# Reading a Helix and Its Neighbouring Loops: A Nanobody Study Guide

How does a small binder grip a helix whose exposed face is mostly alanine and valine? Such side chains are short and nonpolar, so they offer shallow contact and no hydrogen bonds of their own. Around them sit arginines and aspartate, which reward the right charge and penalise the wrong one, while nearby loops expose phenylalanine. A binder has to satisfy all three surfaces at once.

The target is a STAS domain-containing protein from Noviherbaspirillum, and the sequence shown may be one domain of it. The binder is a nanobody, which meets its target mainly through three loops, CDR1, CDR2 and CDR3. Structures and outcomes alike are computed, not measured: each effect comes from comparing how well a model rates the predicted interfaces. Whether any of these designs really binds is unknown.

Target sequence: MFRPAFSLTVGNARAVLVAGLDAIARGQTDIDLSGLATVDSAAVATMVSWQRAARSAGKTLTFTGVAPNLHSLIELYGAADLLQVDAHHGHHRAELAGHPQH

Starting nanobody: QVQLVESGGGLVQAGDSLRLACAASGITDSIFFLGWFRQAPGKEREYIARIIWGANITYYADSVKGRYTISRDNAKNTAYLQMNSLKPEDTANYYCAAKRTDDFSPDPDSYDYWGQGTQVTVSS

Here is the predicted structure of the unmutated complex.
């Protein structure tokens, strides 16, 4: 089970990305994000890159332990459908659909 | 350039614990993996554990899984190897090593920098 800990931010995103890509290449389809205390927009970019790599190999990742602030970032950047993460954690989907998107 | 200096080796009894330290200096931002290896007399170097330096993600050889823990002090350029429930067969010279690339091979030949080693002797 791939489970990065502490942070996933611009400062360490490359290392975490590469570690997850190795796990995906070894056949893992689950990524546990419950250990992350600190995230920024690099976390969303990293998750998108992981999911794209998995789908290129005919797989789809399951992300677990996604905290409310990371859910909000995923919605802000319009990545909820690709990551298959429900954006209803603490927020209504319909209300968020009318807000600016990247 | 990266310099690695191991410490914490010594003579202990079977069942004891011991903590090794690896102090890294120089261009430590270039390190992707920091790892521990050991070499008993007449044997080849054996991979023990490694950590992704920037992400604090750890990997272990099956031979030590559950007994050893690799970690990094976030405030220092120092990695640690906590060794518990030591056995006489853990007797070896323990080396710290680092590599700059994201090559996940545990092969010692893939590592760029090596410390001098610290001896651990476990008596029965």
């Amino acid at each position: 089970m791939f489970r990065p800990a502490f942070s996933l931010t611009v400062g360490n995103a490359r290392a975490v990305l590469v570690a997850g890509l190795d796990a995906i290449a070894r056949g893992q389809t689950d990524i546990d994000l419950s250990g992350l205390a600190t995230v920024d927009s690099a976390a969303v970019a990293t998750m998108v890159s992981w999911q794209r790599a998995a789908r290129s190999a005919g797989k789809t990742l399951t992300f677990t332990g996604v905290a409310p602030n990371l859910h909000s970032l995923i919605e802000l950047y319009g990545a909820a459908d690709l990551l298959q993460v429900d954006a209803h954690h603490g927020h209504h989907r319909a209300e968020l659909a009318g807000h600016p998107q990247h | 350039q990266v310099q690695l200096v191991e410490s914490g080796g010594g003579l202990v009894q079977a069942g004891d614990s011991l903590r090794l330290a690896c102090a890294a200096s120089g261009i430590t931002d270039s390190i992707f993996f920091l790892g521990w290896f050991r070499q008993a007399p007449g044997k080849e170097r054996e991979y023990i554990a490694r950590i992704i330096w920037g992400a604090n993600i750890t990997y272990y050889a099956d031979s030590v899984k559950g007994r050893y823990t690799i970690s990094r002090d976030n405030a220092k350029n120092t990695a640690y190897l906590q060794m518990n429930s030591l056995k006489p067969e853990d007797t070896a010279n323990y080396y710290c090593a680092a590599k700059r690339t994201d090559d996940f091979s545990p092969d010692p030949d893939s590592y760029d920098y090596w410390g001098q080693g610290t001896q651990v002797t476990v008596s029965s």

Residues are numbered sequentially along each chain, not by an antibody scheme. "The template" means the best design so far, beginning with the starting nanobody. Each design changes the template, and replaces it only if it ranks better.

## 1. Gly54 and Asn56

What happens with tyrosine in place of Gly54 and valine in place of Asn56, both in CDR2?

Result: The predicted effect is strongly negative, and the template stays. There, the binder's Asn56 rests against the target's Phe6, while Gly54 only grazes Asn12. The variant has no reliable predicted placement, so its new contacts cannot be read. Tyrosine's bulk, where glycine had no side chain, may be part of the problem, but the two changes are not separated.

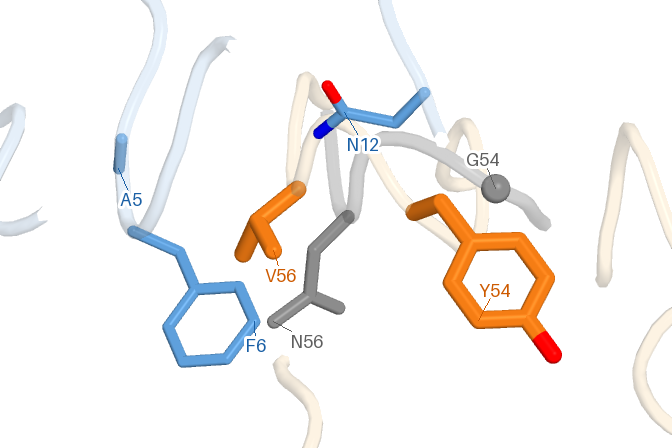
Tyrosine in place of Gly54 and valine in place of Asn56, near the target's Ala5, Phe6 and Asn12; old side chains are gray, new ones orange and target residues blue. Each close-up shows one of several predicted models, with close polar atoms joined by dashes; only those that persist from model to model count as bonds in the text.

## 2. Ile52 to a ring

How does the template respond to phenylalanine in place of Ile52, in CDR2?

Result: This design is predicted to bind much worse and is not carried forward. Ile52 lies against the target's Ala19, a small helix residue. With phenylalanine the model finds no dependable pose. A plausible inference is that the larger, flat ring suits this spot less well than isoleucine's compact branched chain.

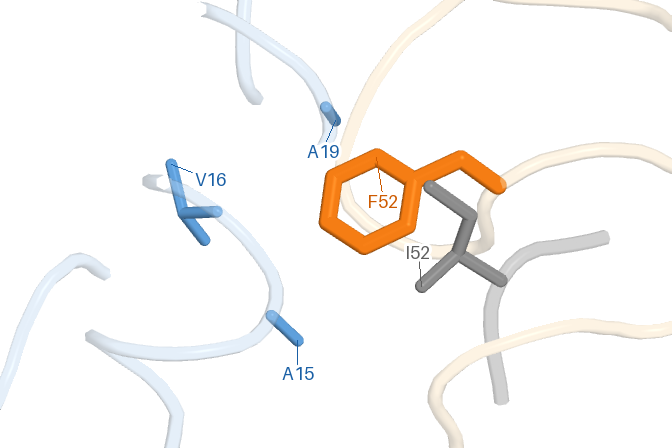
Phenylalanine in place of Ile52, with the target's Ala15, Val16 and Ala19.

## 3. Ile52 to a shorter chain

What if the change at the same position is a subtle one, valine in place of Ile52?

Result: The design ranks worse, and the template is kept. Valine is also branched and nonpolar, but one carbon shorter. Isoleucine's contact with Ala19 is no longer reliably modelled, perhaps because the shorter side chain fills the space less completely.

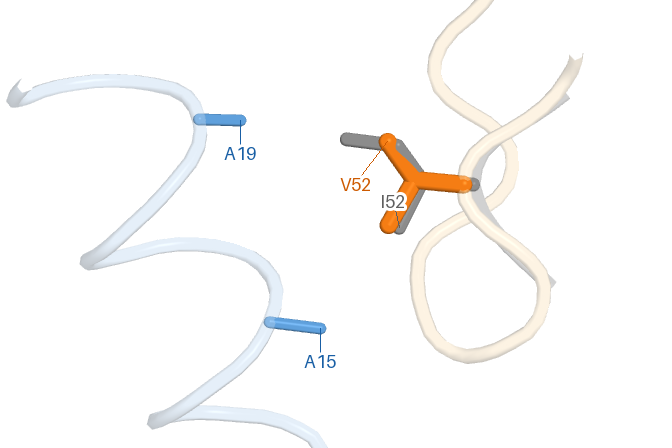
Valine in place of Ile52, with the target's Ala15 and Ala19.

## 4. Gly54 and Tyr59

Consider two CDR2 changes together: leucine in place of Gly54 and phenylalanine in place of Tyr59. Do they help?

Result: Predicted binding is greatly reduced, so neither change is kept. In the template both residues make only marginal contact, Gly54 with the target's Asn12 and Tyr59 with Ala19. The variant's pose is uncertain. Leucine may be a poor neighbour for polar Asn12, though the loss cannot be assigned to either change.

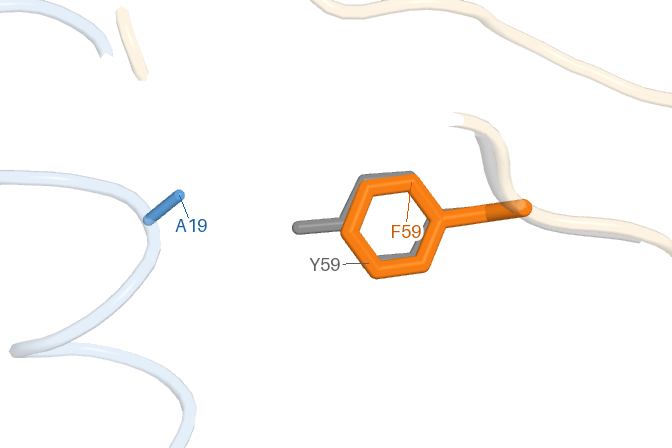
Phenylalanine in place of Tyr59, laid onto the earlier design's pose, with the target's Ala19.

## 5. Phe32 and Tyr59

What follows from tryptophan in place of Phe32, in CDR1, and glutamine in place of Tyr59, in CDR2?

Result: The pair is predicted to diminish binding by a wide margin; the template stands. Phe32 sits against the target's Ala15 and Val18, and Tyr59 lightly touches Ala19. No trustworthy pose emerges for the variant. Glutamine gives up tyrosine's aromatic ring, which may matter, but tryptophan's share is unknown.

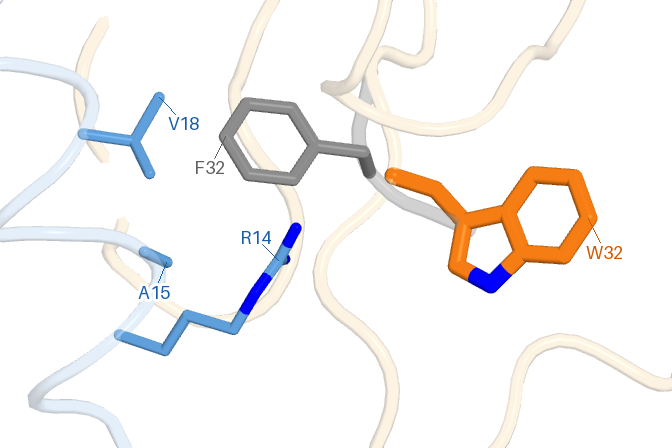
Tryptophan in place of Phe32, laid onto the earlier design's pose, with the target's Arg14, Ala15 and Val18.

## 6. Asn56 and Ile57

Now try histidine in place of Asn56 and tryptophan in place of Ile57, side by side in CDR2. Which way does the prediction move?

Result: Predicted binding is improved, and both changes enter the template. His56 keeps the contact with the target's Phe6. Ile57 touched Phe2 and Pro4; Trp57 meets Phe2, Arg3 and Ala19. Nearby, Ile52 gains contact with Ala15, and Tyr59 now hydrogen-bonds to Asp22 and lies against it. Tryptophan's broad aromatic surface probably helps, but the pair shares the credit.

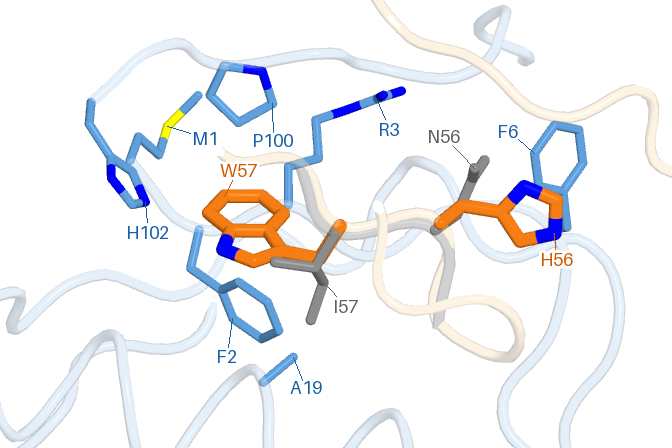
Tryptophan in place of Ile57 and histidine in place of Asn56, with the old binder laid onto the new pose, near target residues including Phe2, Arg3, Phe6 and Ala19.

## 7. Tyr59 and Asp102

Can the template accept arginine in place of Tyr59, in CDR2, together with glutamine in place of Asp102, in CDR3?

Result: It ranks far worse, and the changes are dropped. Tyr59 hydrogen-bonds to the target's Asp22, and Asp102 forms a salt bridge with Arg14. Neither contact can be confirmed in the variant. Glutamine is uncharged and cannot replace that salt bridge, a likely contributor, although the two changes remain entangled.

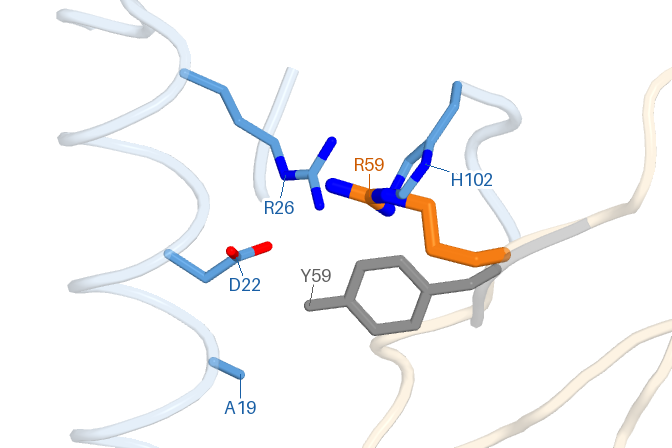
Arginine in place of Tyr59, laid onto the earlier design's pose, with target residues including Ala19, Asp22 and Arg26.

## 8. Gly54 and Ala55

What does added size do here: tyrosine in place of Gly54 and leucine in place of Ala55, both in CDR2?

Result: The predicted effect is negative, and large; the template is unchanged. Gly54 offers a backbone hydrogen bond to the target's Asn12, and Ala55 nestles against Ala15 and Val16. The variant's placement is unreliable. Leucine may be too large for the space alanine occupies, but the design does not isolate it.

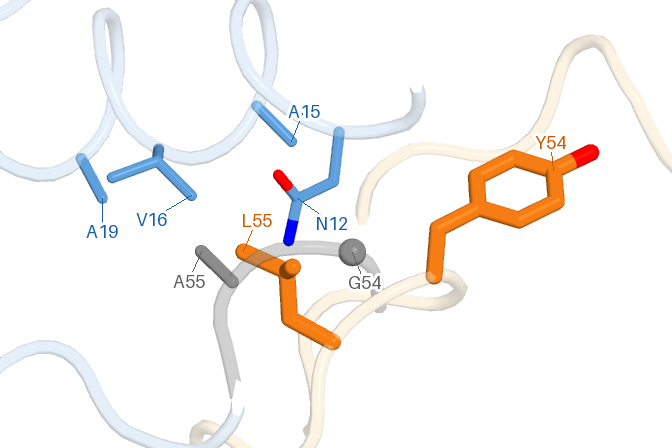
Leucine in place of Ala55 and tyrosine in place of Gly54, with the target's Asn12, Ala15, Val16 and Ala19.

## 9. Asp29 and Arg100

Two charges go at once, with serine in place of Asp29, in CDR1, and leucine in place of Arg100, in CDR3. Does the interface notice?

Result: The design is predicted to bind better and becomes the template. The contacts do not explain why: neither position holds a steady contact with the target before or after. The gain belongs to the pair, and its cause stays open.

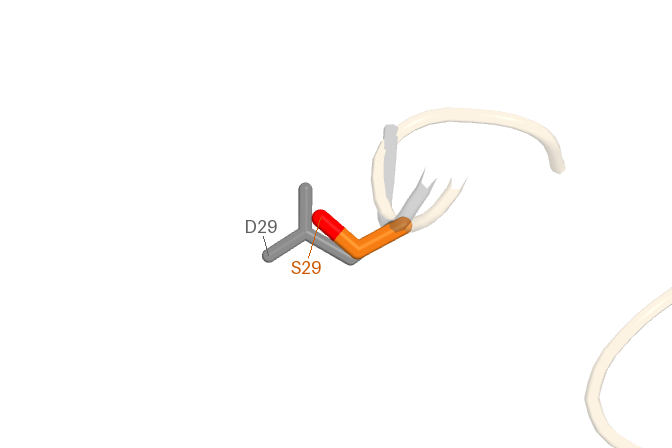
Serine in place of Asp29, with no target residue close enough to be drawn.

## 10. Trp57 alone

How much rests on one ring? Test asparagine in place of Trp57, in CDR2.

Result: Predicted binding is sharply reduced, so Trp57 stays. Asn57 still reaches the target's Phe2 and Ala19 but loses Arg3. The effects spread: Ile52 loses Ala15, and Tyr59 loses both its hydrogen bond and its packing with Asp22. Asparagine is smaller and polar, so it probably covers this largely nonpolar patch poorly. Here a single change carries the whole loss.

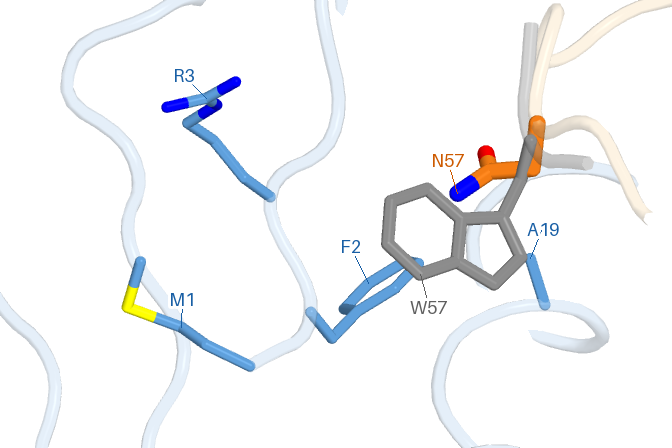
Asparagine in place of Trp57, with the target's Met1, Phe2, Arg3 and Ala19.

## 11. Phe32 and Gly54

What is the effect of tyrosine in place of Phe32, in CDR1, with arginine in place of Gly54, in CDR2?

Result: The pair ranks far worse, leaving the template as it was. Phe32 contacts the target's Arg14, Ala15 and Val18, and the backbone of Gly54 hydrogen-bonds to Asn12. The model cannot place the variant with confidence. Tyrosine's added hydroxyl may be unwelcome beside Ala15 and Val18, but arginine could equally be responsible.

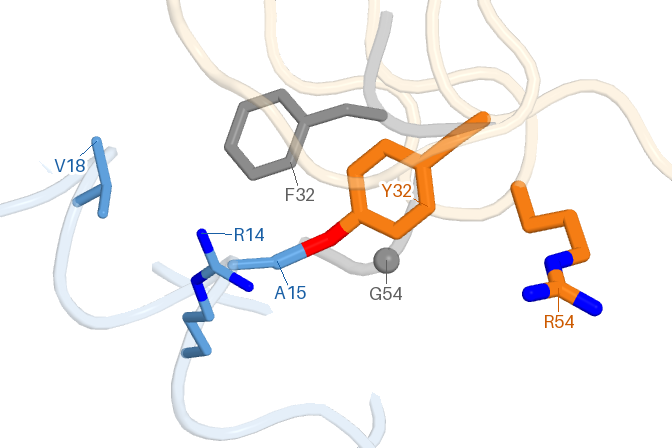
Tyrosine in place of Phe32 and arginine in place of Gly54, with the target's Arg14, Ala15 and Val18.

## 12. Gly54 and His56

Would more aromatic surface help CDR2, with tryptophan in place of Gly54 and tyrosine in place of His56?

Result: Together they are predicted to bind much worse, and the template holds. Gly54 supplies its backbone hydrogen bond to the target's Asn12, and His56 lies against Phe6. Neither survives in a dependable pose. Tryptophan's bulk may crowd the loop; what tyrosine does at position 56 cannot be told apart.

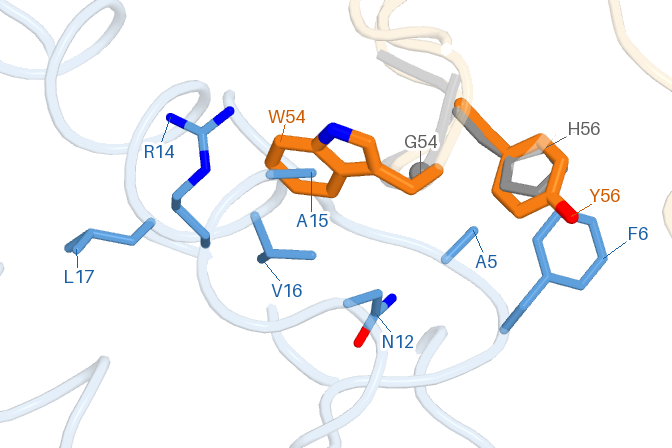
Tryptophan in place of Gly54 and tyrosine in place of His56, laid onto the earlier design's pose, near target residues including Phe6, Asn12, Ala15 and Val16.

## 13. Gly54 alone

What does histidine in place of Gly54 do when nothing else changes?

Result: The predicted effect is positive, and His54 joins the template. The backbone hydrogen bond to the target's Asn12 is retained, and the binder's framework residue Asn74 gains contact with Phe6. Histidine is polar and moderate in size, which may let it sit near Asn12 without disturbing the loop. The contacts show no new role for its side chain.

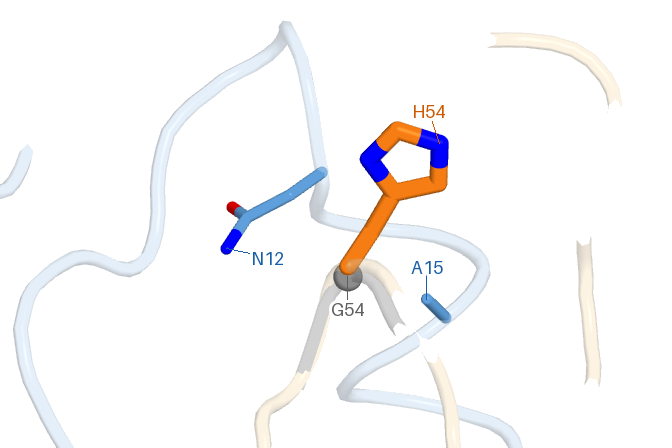
Histidine in place of Gly54, with the target's Asn12 and Ala15.

## 14. Tyr59 alone

Can another ring do tyrosine's work? The change is histidine in place of Tyr59, in CDR2.

Result: Binding is predicted to fall steeply, and the template keeps its tyrosine. Tyr59 hydrogen-bonds to the target's Asp22 and lies against both Asp22 and Arg26. With histidine, no firm pose is found. Its smaller ring, lacking tyrosine's hydroxyl, probably cannot stand in for both roles.

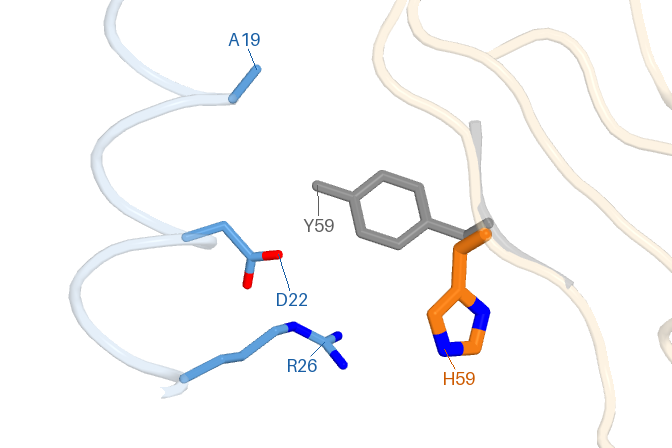
Histidine in place of Tyr59, laid onto the earlier design's pose, with the target's Ala19, Asp22 and Arg26.

## 15. Arg50 alone

The binder's Arg50 opens the CDR2 stretch that faces the helix. What does proline in its place do?

Result: The design ranks far worse and is set aside. Arg50 sits near the target's Arg26, a like-charge pairing that should be unfavourable, so the contacts alone do not explain the loss. Proline restricts the backbone, which may upset the neighbouring loop residues.

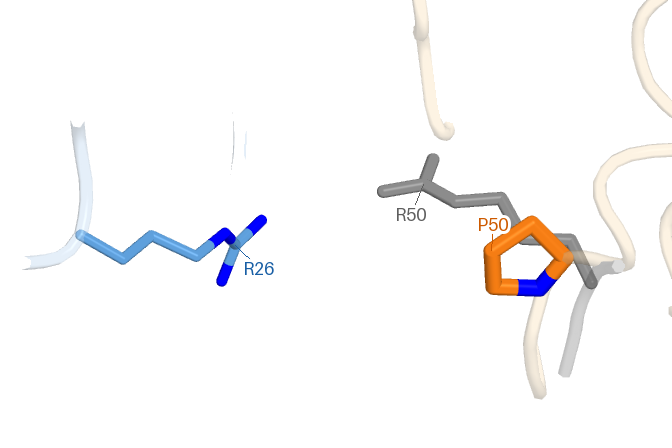
Proline in place of Arg50, laid onto the earlier design's pose, with the target's Arg26.

## 16. Arg50 and Ile52

Try a gentler replacement at that position, histidine in place of Arg50, joined by valine in place of Ile52. Is the template improved?

Result: No; predicted binding is much reduced, and both changes are left out. Arg50 again faces the like charge of Arg26, and Ile52 rests on Ala19. The variant's pose is unreliable. Valine's shorter side chain, which ranked worse alone on an earlier template, may contribute; histidine's part is unresolved.

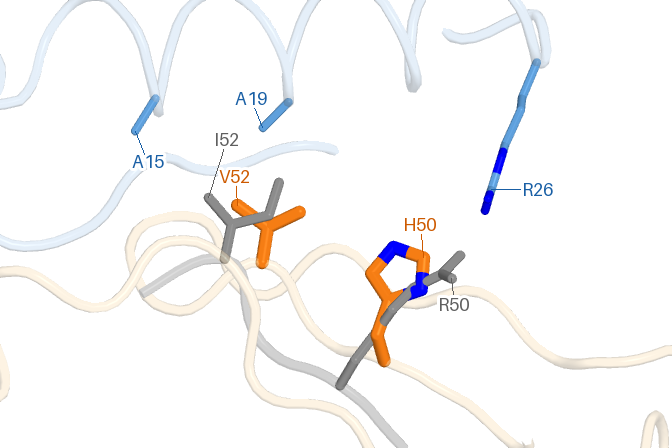
Valine in place of Ile52 and histidine in place of Arg50, with the target's Ala15, Ala19 and Arg26.

## 17. Ala55 and Tyr59

What happens with leucine in place of Ala55 and serine in place of Tyr59, both in CDR2?

Result: The predicted effect is heavily negative, and the template survives intact. Ala55 fits against the target's Ala15 and Val16, while Tyr59 engages Asp22 and Arg26. No confident arrangement replaces these contacts. Serine keeps a hydroxyl but loses the ring, a likely cost, though leucine may also contribute.

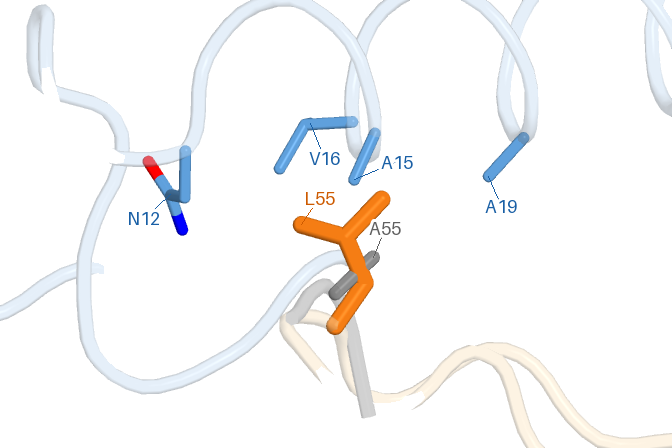
Leucine in place of Ala55, laid onto the earlier design's pose, with the target's Asn12, Ala15, Val16 and Ala19.

## The best design

The overall best is design 13. It carries His56 and Trp57, then Ser29 and Leu100, then His54. It is predicted to bind far better than the starting nanobody, and its interface is modelled with confidence.

Final nanobody: QVQLVESGGGLVQAGDSLRLACAASGITSSIFFLGWFRQAPGKEREYIARIIWHAHWTYYADSVKGRYTISRDNAKNTAYLQMNSLKPEDTANYYCAAKLTDDFSPDPDSYDYWGQGTQVTVSS

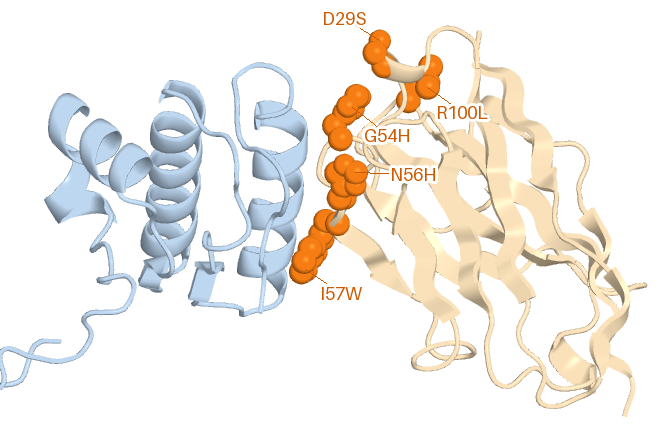
The whole final complex, with the target pale blue, the binder pale orange and the side chains that differ from the start shown as orange spheres.

## What this target wants from a binder

The predictions favor a CDR2 that covers the helix and reaches the phenylalanine-bearing loops. Position 57 wants a broad aromatic side chain: Trp57 spans the target's Phe2, Arg3 and Ala19, and asparagine there costs a great deal on its own. Position 59 wants tyrosine, whose ring and hydroxyl together serve Asp22 and Arg26. Histidine fails there alone, and phenylalanine, glutamine, arginine and serine all sit in losing pairs.

Position 52 wants isoleucine against Ala19; phenylalanine and valine each rank worse alone. Position 55 appears to want something as small as alanine beside Ala15 and Val16, though leucine was only tried with partners. At position 54, histidine helps by itself. Tyrosine, leucine, arginine and tryptophan appear only in losing pairs, so caution about them is reasonable but unproven. Histidine at position 56 suits Phe6, but its gain is shared with Trp57.

Elsewhere, Phe32 offers a nonpolar ring to Ala15 and Val18, and Asp102 offers a negative charge to Arg14. Both look worth keeping, although their replacements were never tested alone. Phe104, never varied, lies against Val18 and Asp22. Arg50 is best left in place despite its like-charged neighbour, and proline there is best avoided. The benefit of Ser29 with Leu100 is a reminder that some predicted gains have no visible contact behind them.